# Fitting a helical minibinder to CIA30

How can a small helical protein cover hydrophobic side chains while satisfying the charges and backbone groups around them? This site on Complex I intermediate-associated protein 30 (CIA30), from unclassified Actinomycetes, mixes aromatic rings and methionine with arginines, aspartates and glycine-rich loops. Burying the nonpolar groups is generally favorable, but polar groups stripped of water need new partners.

The target sequence: MLRRYRIFFIAFALPVIAACSTDEPRVESDKSRVVADKSTVAYDFTKKATVLGWSVQNDTVMGGVSESSNTWVEKQMVFSGNLSLENNGGFVSSFGPRDEKLPSLMNGATSIRLRATGDGNTYLFQLRSDNGPNYIQRFTTTPEKDEFYVLPLSDFTAVDWRLSEIPDAPALETSNIDQMGFYLVDKQAGPFRIAISSIGVSTK

The starting binder, 70 residues long: DERAEAALKAIEALEDEFEEKVKNGELDRDVANYIEVSASFALLDFKDSKDFERRLVELLKRMKEALAAQ

Predicted starting complex, target first:
């Protein structure tokens, strides 16, 4: 019994511990302008059309009852709803379209920059590869405060389809990244709301 | 116990099928990811081995249904 289920649970257990050590970083305030950053916007949510290109997916396919939507409010994409743990659920997500321009836009990038007004929840940002693993990094938002969240590419962890860490995975290859988005997970049940102005990349 | 072992093997075979179909363009990558992420959450926080076995059997059924509905 223990041996049979261990393979499955080993795949689940690894992300929890690694994520805790990197959650408290910093909020990169702009005082690090010492480095000549070059930033490029990938998704400008001040444009409604950009918001309409994003889709939500929730835990409902397996019987969960979480709810979420993307709405365009005051020139932001507002991702909001209610995360429920009922019926073995516990996630909501919002993802952009497959975008063949992302590999060239991300060329030479060292970080993701997300401008948002959060709710205090920790969100899981995901980069998806066309031919390779997906990569995740958690970031913890400050309630009611419009900030840039800087997610270094070196802090992303390769994961399988189940969001479990892949040991000895290939390094993140920006040339393979053609989609990005984020989840709310980690049993953060209840109402949530994050208002996002932009997602971009920088060479820091 | 024997049912749980069979269900786990069948889930692993479905995961391999998902990967192959995505590679061949027969299954949308986002649909595969959605089903597998959902499956992972359905198994979290089981209470005991009976609960785990029950969840595995139900999960296998739901994964097959979700794949067929796409």
């Amino acid at each position: 019994m223990l041996r049979r289920y261990r393979i499955f649970f080993i795949a689940f257990a690894l992300p929890v511990i690694a994520a805790c050590s990197t959650d408290e970083p910093r909020v990169e305030s702009d005082k690090s302008r010492v480095v000549a950053d070059k930033s490029t916007v990938a998704y400008d949510f001040t444009k409604k059309a950009t918001v309409l290109g994003w889709s939500v997916q929730n835990d409902t396919v397996m019987g969960g009852v979480s709810e979420s939507s993307n709405t365009w409010v005051e020139k932001q994409m507002v991702f909001s709803g209610n995360l429920s743990l009922e019926n073995n659920g516990g996630f909501v997500s919002s993802f952009g379209p497959r975008d063949e321009k992302l590999p060239s836009l991300m060329n030479g990038a060292t970080s993701i920059r997300l401008r948002a007004t959060g709710d205090g929840n920790t969100y899981l940002f995901q980069l998806r590869s066309d031919n390779g693993p997906n990569y995740i990094q958690r970031f913890t938002t400050t309630p009611e405060k419009d900030e840039f969240y800087v997610l270094p590419l070196s802090d992303f962890t390769a994961v399988d389809w189940r969001l479990s860490e892949i040991p000895d995975a290939p390094a993140l290859e920006t040339s393979n990244i053609d989609q990005m988005g984020f989840y709310l997970v980690d049993k953060q049940a209840g109402p949530f709301r994050i208002a996002i102005s932009s997602i971009g990349v920088s060479t820091k | 116990d024997e049912r749980a072992e069979a269900a786990l093997k069948a889930i692993e075979a479905l995961e391999d099928e998902f990967e192959e179909k995505v590679k061949n363009g027969e299954l949308d990558r986002d649909v595969a990811n959605y089903i597998e992420v959902s499956a992972s959450f359905a198994l979290l926080d089981f209470k005991d081995s009976k609960d785990f076995e029950r969840r595995l059997v139900e999960l296998l059924k739901r994964m097959k249904e979700a794949l067929a509905a796409q």

Every structure and outcome here comes from prediction, and none has been measured. Each candidate makes replacements in the template, the best design so far. Target residues are always marked as such; all others belong to the binder.

## 1. Glu15Asp, Asn33Leu, Arg62Ala

What happens with one replacement in each helix: Glu15Asp, Asn33Leu and Arg62Ala?

Result: Computed binding goes down sharply. In the template, Asn33 rests against target Arg128 and Arg62 against target Met62, while Glu15 has no steady partner. The candidate cannot be placed reliably on the target. Disturbing those two contacts may be responsible, but no replacement is tested alone.

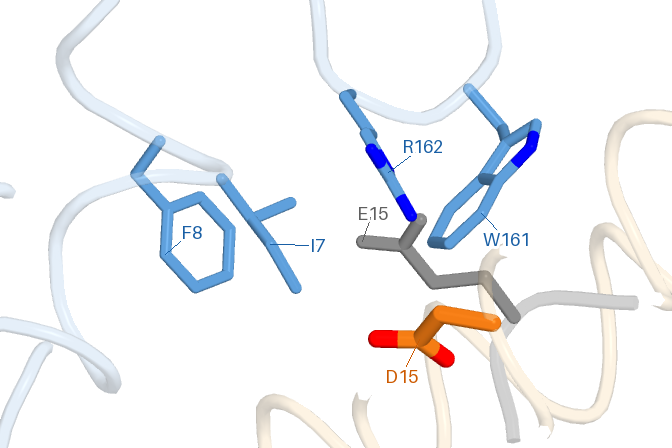
Glu15Asp, with the old side chain gray, the new one orange, and target Ile7, Phe8, Trp161 and Arg162 blue. In every panel, a dashed line is a polar contact in that particular model; the text goes by what most predictions agree on, which may be fewer bonds.

## 2. Phe41Tyr

What does one added hydroxyl do, as Phe41Tyr in helix 2?

Result: It is predicted to impair binding. Phe41 lies against target Gly90, Phe91 and Val185, a largely nonpolar patch. The hydroxyl may be hard to accommodate in this template's arrangement, though the candidate gives no dependable structure to check.

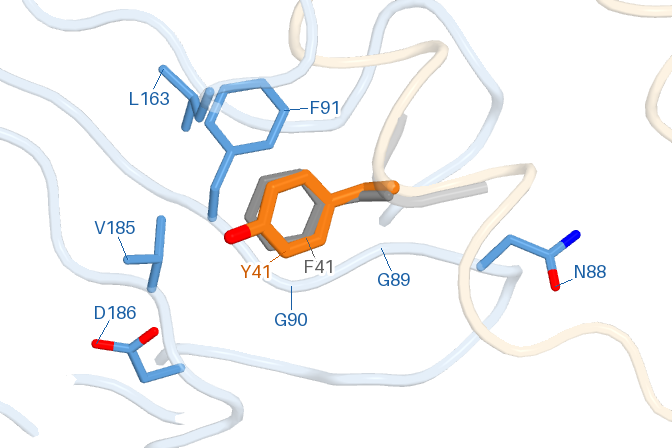
Phe41Tyr beside target Gly90, Phe91 and Val185.

## 3. Ala32Gly

Does removing a methyl group from helix 2, through Ala32Gly, matter?

Result: The replacement is predicted to be neutral, and the template stays. Ala32 has no steady target contact, and glycine only grazes target Trp161. Neighboring Asn33 gains a hydrogen bond to target Asn134, without evident benefit.

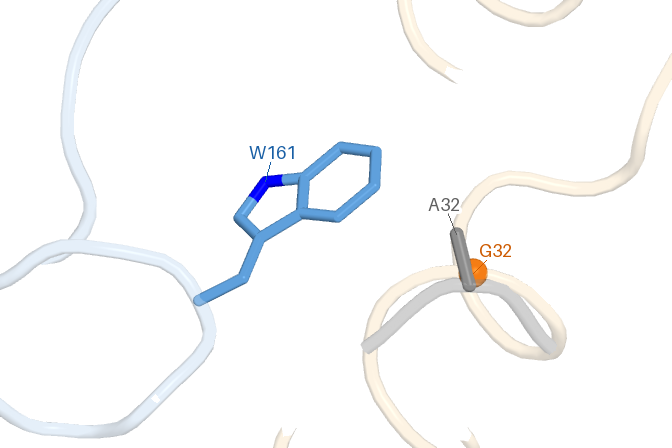
Ala32Gly near target Trp161.

## 4. Glu36Phe, Ser38Phe, Arg62Ile

How does the binder fare with Glu36Phe and Ser38Phe in helix 2 and Arg62Ile in helix 3?

Result: It is expected to be a much weaker binder. Originally Glu36 meets target Trp161, Ser38 fits against target Met62 and Phe91, and Arg62 also touches that methionine. No convincing complex emerges afterward. Hydrophobic partners still need room, and a ring in place of serine may crowd them, although the other replacements could contribute.

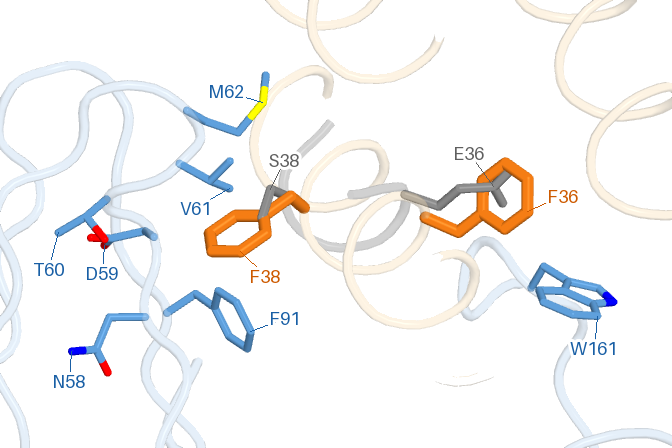
Ser38Phe and Glu36Phe with target Met62, Phe91 and Trp161.

## 5. Glu15Asp, Arg29Asp, Arg55Ala

What follows when Glu15Asp accompanies the removal of two positive charges, Arg29Asp and Arg55Ala?

Result: The set is predicted to be strongly deleterious. Arg29, in helix 2, forms a salt bridge with target Asp178 and hydrogen bonds with target Gln179 and the backbone of target Ser129. Arg55, in helix 3, hydrogen-bonds to target Asn88. The candidate's placement is uncertain, but these links are probably lost, and Asp29 could repel target Asp178.

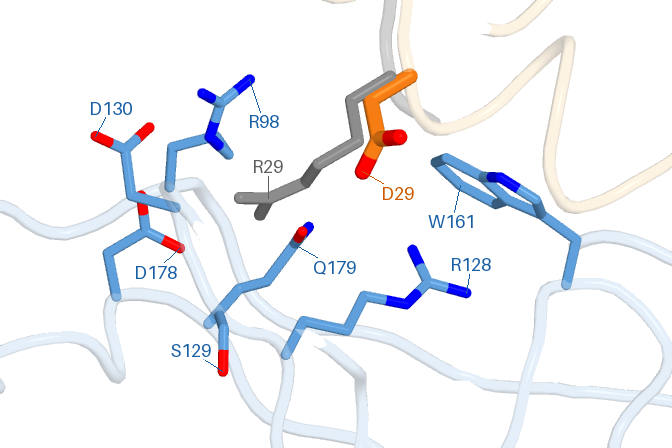
Arg29Asp, overlaid on the template's pose, with target Arg98, Ser129, Asp178 and Gln179.

## 6. Ser38Thr

What is the effect of Ser38Thr, which adds a methyl group midway along helix 2?

Result: Computed binding falls steeply. Ser38 sits against target Met62 and Phe91, and with threonine the binder finds no trustworthy position. A plausible inference is that the helix, as seated in this template, leaves little room for a branched side chain.

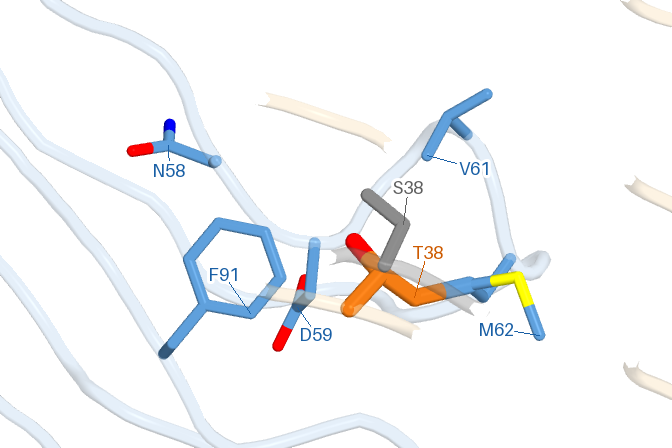
Ser38Thr beside target Val61, Met62 and Phe91.

## 7. Leu8Tyr, Asp45Ile, Met63Trp

Suppose helices 1 and 3 gain aromatic rings, Leu8Tyr and Met63Trp, while helix 2 takes Asp45Ile. What then?

Result: The combination is predicted to diminish binding. Of the original residues, only Asp45 steadily engages the target, through a salt bridge to target Lys187. Isoleucine cannot keep that pairing, and the rings might disturb the binder's own packing. The modelled complex is too uncertain to separate these explanations.

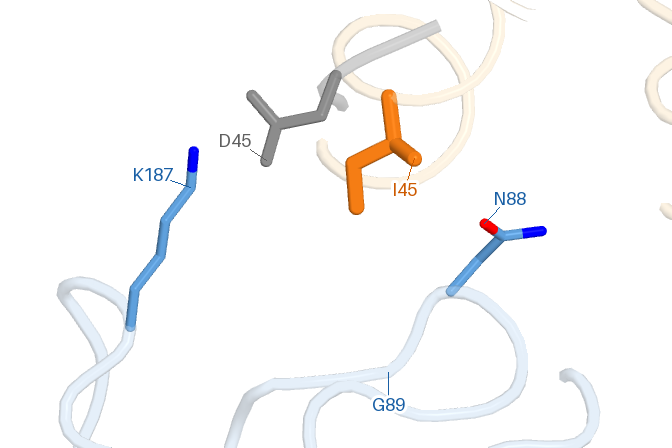
Asp45Ile, superimposed on the template's pose, with target Asn88, Gly89 and Lys187.

## 8. Asp30Met, Tyr34His, Ala39Leu

How does helix 2 respond to Asp30Met, Tyr34His and Ala39Leu?

Result: This candidate is expected to be a weaker binder. Asp30 pairs with target Arg128 and hydrogen-bonds to target Gln179. Tyr34 touches target Phe91 and makes hydrogen bonds with target Asn58, Thr60 and Val61, while Ala39 just brushes target Met62. The new contacts cannot be read reliably, but losing the charge at position 30 is one possible cost.

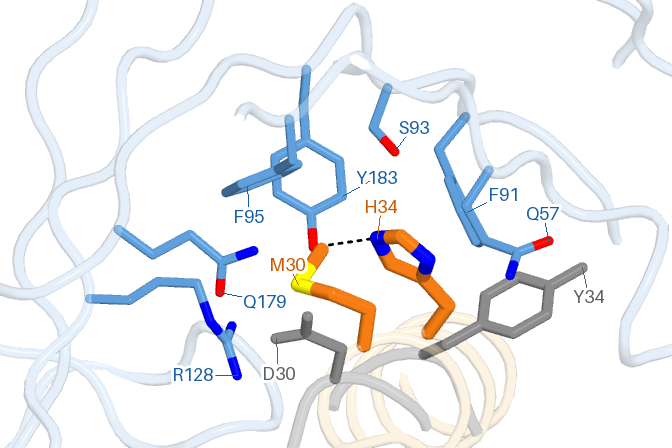
Tyr34His and Asp30Met with target Gln57, Phe91, Arg128 and Gln179.

## 9. Glu5Gln, Tyr34Leu, Phe41Asn

What if helix 2 gives up two rings, through Tyr34Leu and Phe41Asn, alongside Glu5Gln in helix 1?

Result: The replacements are predicted to impair binding severely. Both rings contact target Phe91, whereas Glu5 has no lasting partner. No well-defined complex remains. Leucine lacks tyrosine's hydrogen-bonding group and asparagine offers little nonpolar surface, so either change could matter.

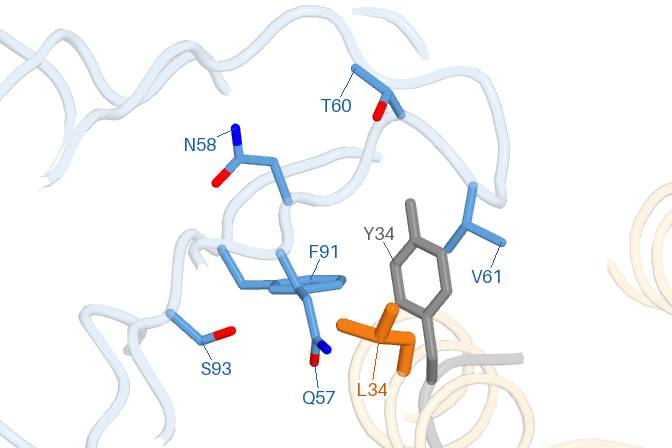
Tyr34Leu among target Gln57, Asn58, Val61 and Phe91.

## 10. Tyr34Asn, Val37Leu, Leu44Glu

What if helix 2 rearranges its polar and nonpolar groups, through Tyr34Asn, Val37Leu and Leu44Glu?

Result: Computed binding goes up greatly, and this candidate becomes the template. Asn34 keeps tyrosine's hydrogen bond to the backbone of target Asn58 and its contacts with target Val61 and Phe91. Leu37 retains valine's partners, target Phe91 and Tyr183, and also reaches target Arg162 and Leu163. Glu44 lightly touches target Ala11, where leucine had no steady contact.

The whole binder shifts. Ile35 now meets target Met62, while Ser38 leaves target Phe91 and Phe41 leaves target Val185. A smaller residue at 34 and a longer one at 37 may reseat the helix, but the credit belongs to the trio.

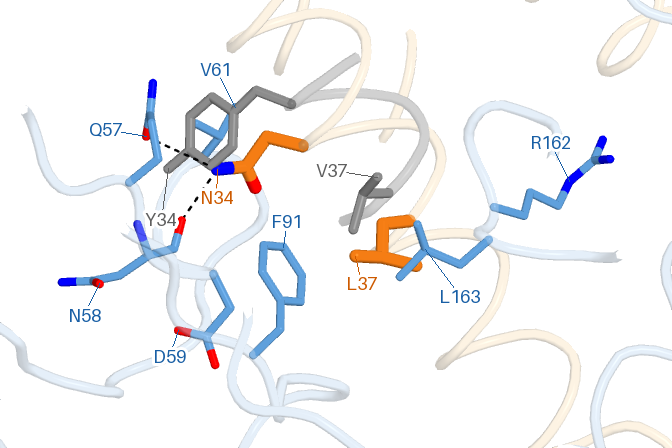
Tyr34Asn and Val37Leu with target Asn58, Val61, Phe91, Arg162 and Leu163.

## 11. Ser38Thr

What is the effect of Ser38Thr in this template?

Result: Here it is predicted to be beneficial, and it is carried forward. Thr38 keeps serine's contact with target Met62 and adds target Asn88. Elsewhere, Asp45 gains a salt bridge to target Lys187, and Arg62 a hydrogen bond to the backbone of target Asn87. The earlier shift away from target Phe91 may have opened space for the methyl group, which would explain the contrast with candidate 6.

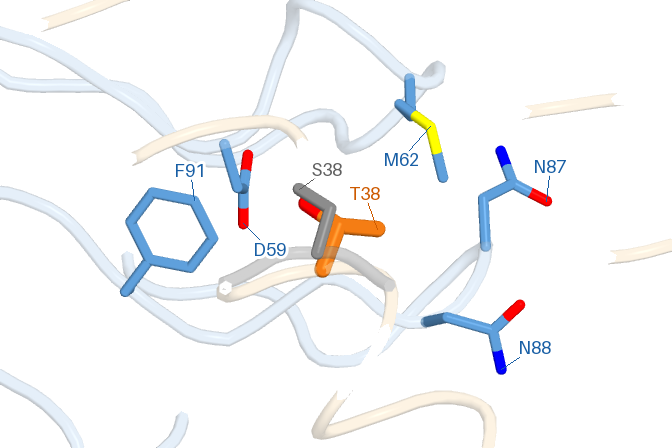
Ser38Thr beside target Met62, Asn87, Asn88 and Phe91.

## 12. Glu44Leu

What happens when Glu44Leu restores the original residue late in helix 2?

Result: The reversal is predicted to be highly deleterious, so Glu44 stays. Glutamate only skims target Ala11 and Phe12, yet with leucine the binder has no reliable placement. This single replacement shows that position 44 matters in the present template, but the contacts do not explain why.

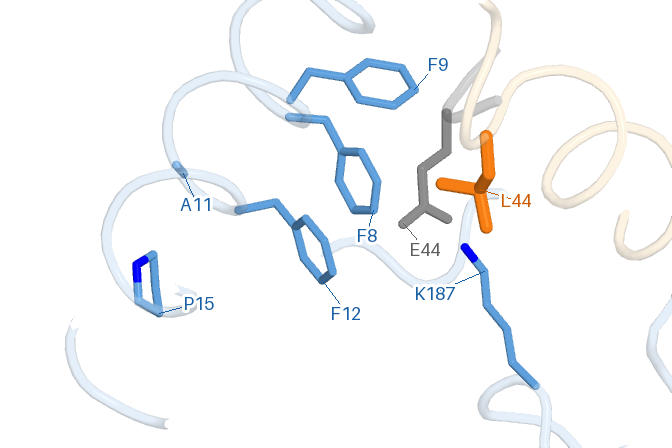
Glu44Leu with target Phe8, Ala11, Phe12 and Lys187.

## 13. Arg29Leu, Ala39Trp, Glu44Ile

How does a more hydrophobic helix 2 fare, with Arg29Leu, Ala39Trp and Glu44Ile?

Result: It is expected to be a far weaker binder. Arg29 lies against target Trp161, close to the like charge of target Arg128; Ala39 and Glu44 make only glancing contacts. Whatever repulsion is relieved, no credible complex results. Given candidate 12, losing Glu44 could be enough, though the other replacements may add to the cost.

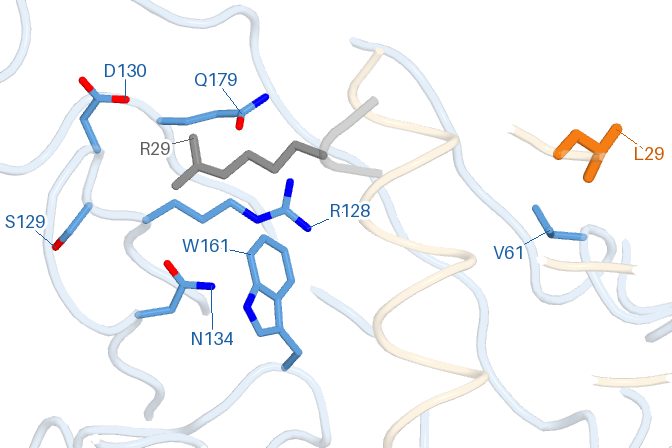
Arg29Leu, overlaid on the template's pose, with target Arg128, Trp161 and Gln179.

## 14. Glu19Asp, Phe41Tyr, Phe46Tyr

What do two hydroxyls in helix 2, Phe41Tyr and Phe46Tyr, do together with Glu19Asp in helix 1?

Result: They are predicted to boost binding, and all three enter the template. Tyr46 hydrogen-bonds to target Asn88, where phenylalanine had no steady partner. Tyr41 keeps the ring's contacts with target Gly89, Gly90 and Phe91. Position 19 trades a faint contact with target Arg3 for one with target Trp161. Meanwhile, Asn33 gains hydrogen bonds to target Tyr183 and the backbone of target Trp161.

The new hydrogen bonds may explain the gain. Phe41Tyr was unfavorable alone in the starting design, and here it could be helpful or merely tolerated.

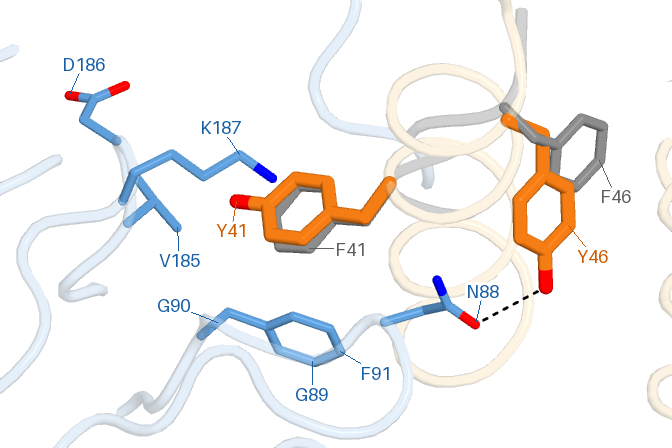
Phe41Tyr and Phe46Tyr with target Asn88, Gly89, Gly90 and Phe91.

## 15. Ala32Gly, Asn33Gln, Arg54Glu

What comes of Ala32Gly and Asn33Gln in helix 2, with the charge reversal Arg54Glu in helix 3?

Result: Computed binding is about unchanged, and the template is retained. Gln33 preserves asparagine's packing against target Trp161 and Tyr183 and its hydrogen bond to the latter. It exchanges the bond to the backbone of target Trp161 for one to target Arg128, perhaps an even trade. Positions 32 and 54 make no steady target contact before or after, and new contacts from Glu12 and Val22 bring no evident net gain.

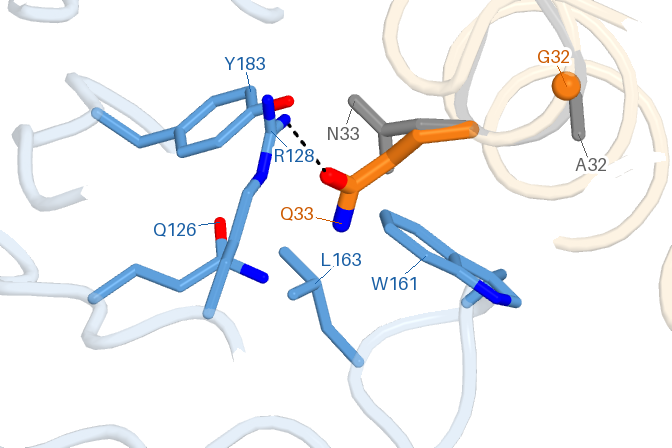
Asn33Gln and Ala32Gly with target Arg128, Trp161 and Tyr183.

## What this target wants

The best design is candidate 14, predicted to bind far better than the start and modelled with a confident interface. It carries Glu19Asp, Tyr34Asn, Val37Leu, Ser38Thr, Phe41Tyr, Leu44Glu and Phe46Tyr.

Its sequence: DERAEAALKAIEALEDEFDEKVKNGELDRDVANNIELTASYALEDYKDSKDFERRLVELLKRMKEALAAQ

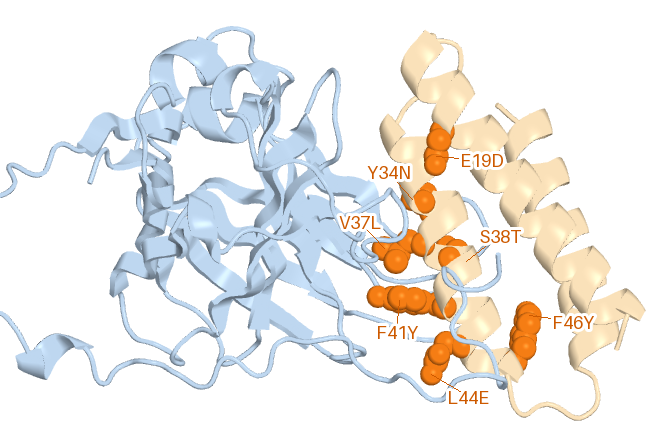
The final complex, with the target pale blue, the binder pale orange and side chains that differ from the start as orange spheres.

The predictions favor an interface carried by helix 2. At its center, target Phe91 is surrounded by a small hydrogen-bonding residue at 34, leucine at 37 and an aromatic ring at 41. Position 38 suits a compact side chain near target Met62, with threonine favored only after the helix shifts.

Around that center, the models favor matched polar groups: an amide at 33 for target Tyr183, tyrosine at 46 for target Asn88, and acids at 30, 36 and 45 for target Arg128, Arg162 and Lys187, respectively. Arg29 pairs with target Asp178, Arg62 meets target Met62 and Asn87, and the acids of helix 1 engage target Arg4.

The predictions argue against exchanging these charged residues for hydrophobic ones, although that evidence comes from combined replacements. They also disfavor giving up Glu44, despite its sparse contacts, and assuming that a replacement will behave the same way once the binder has moved.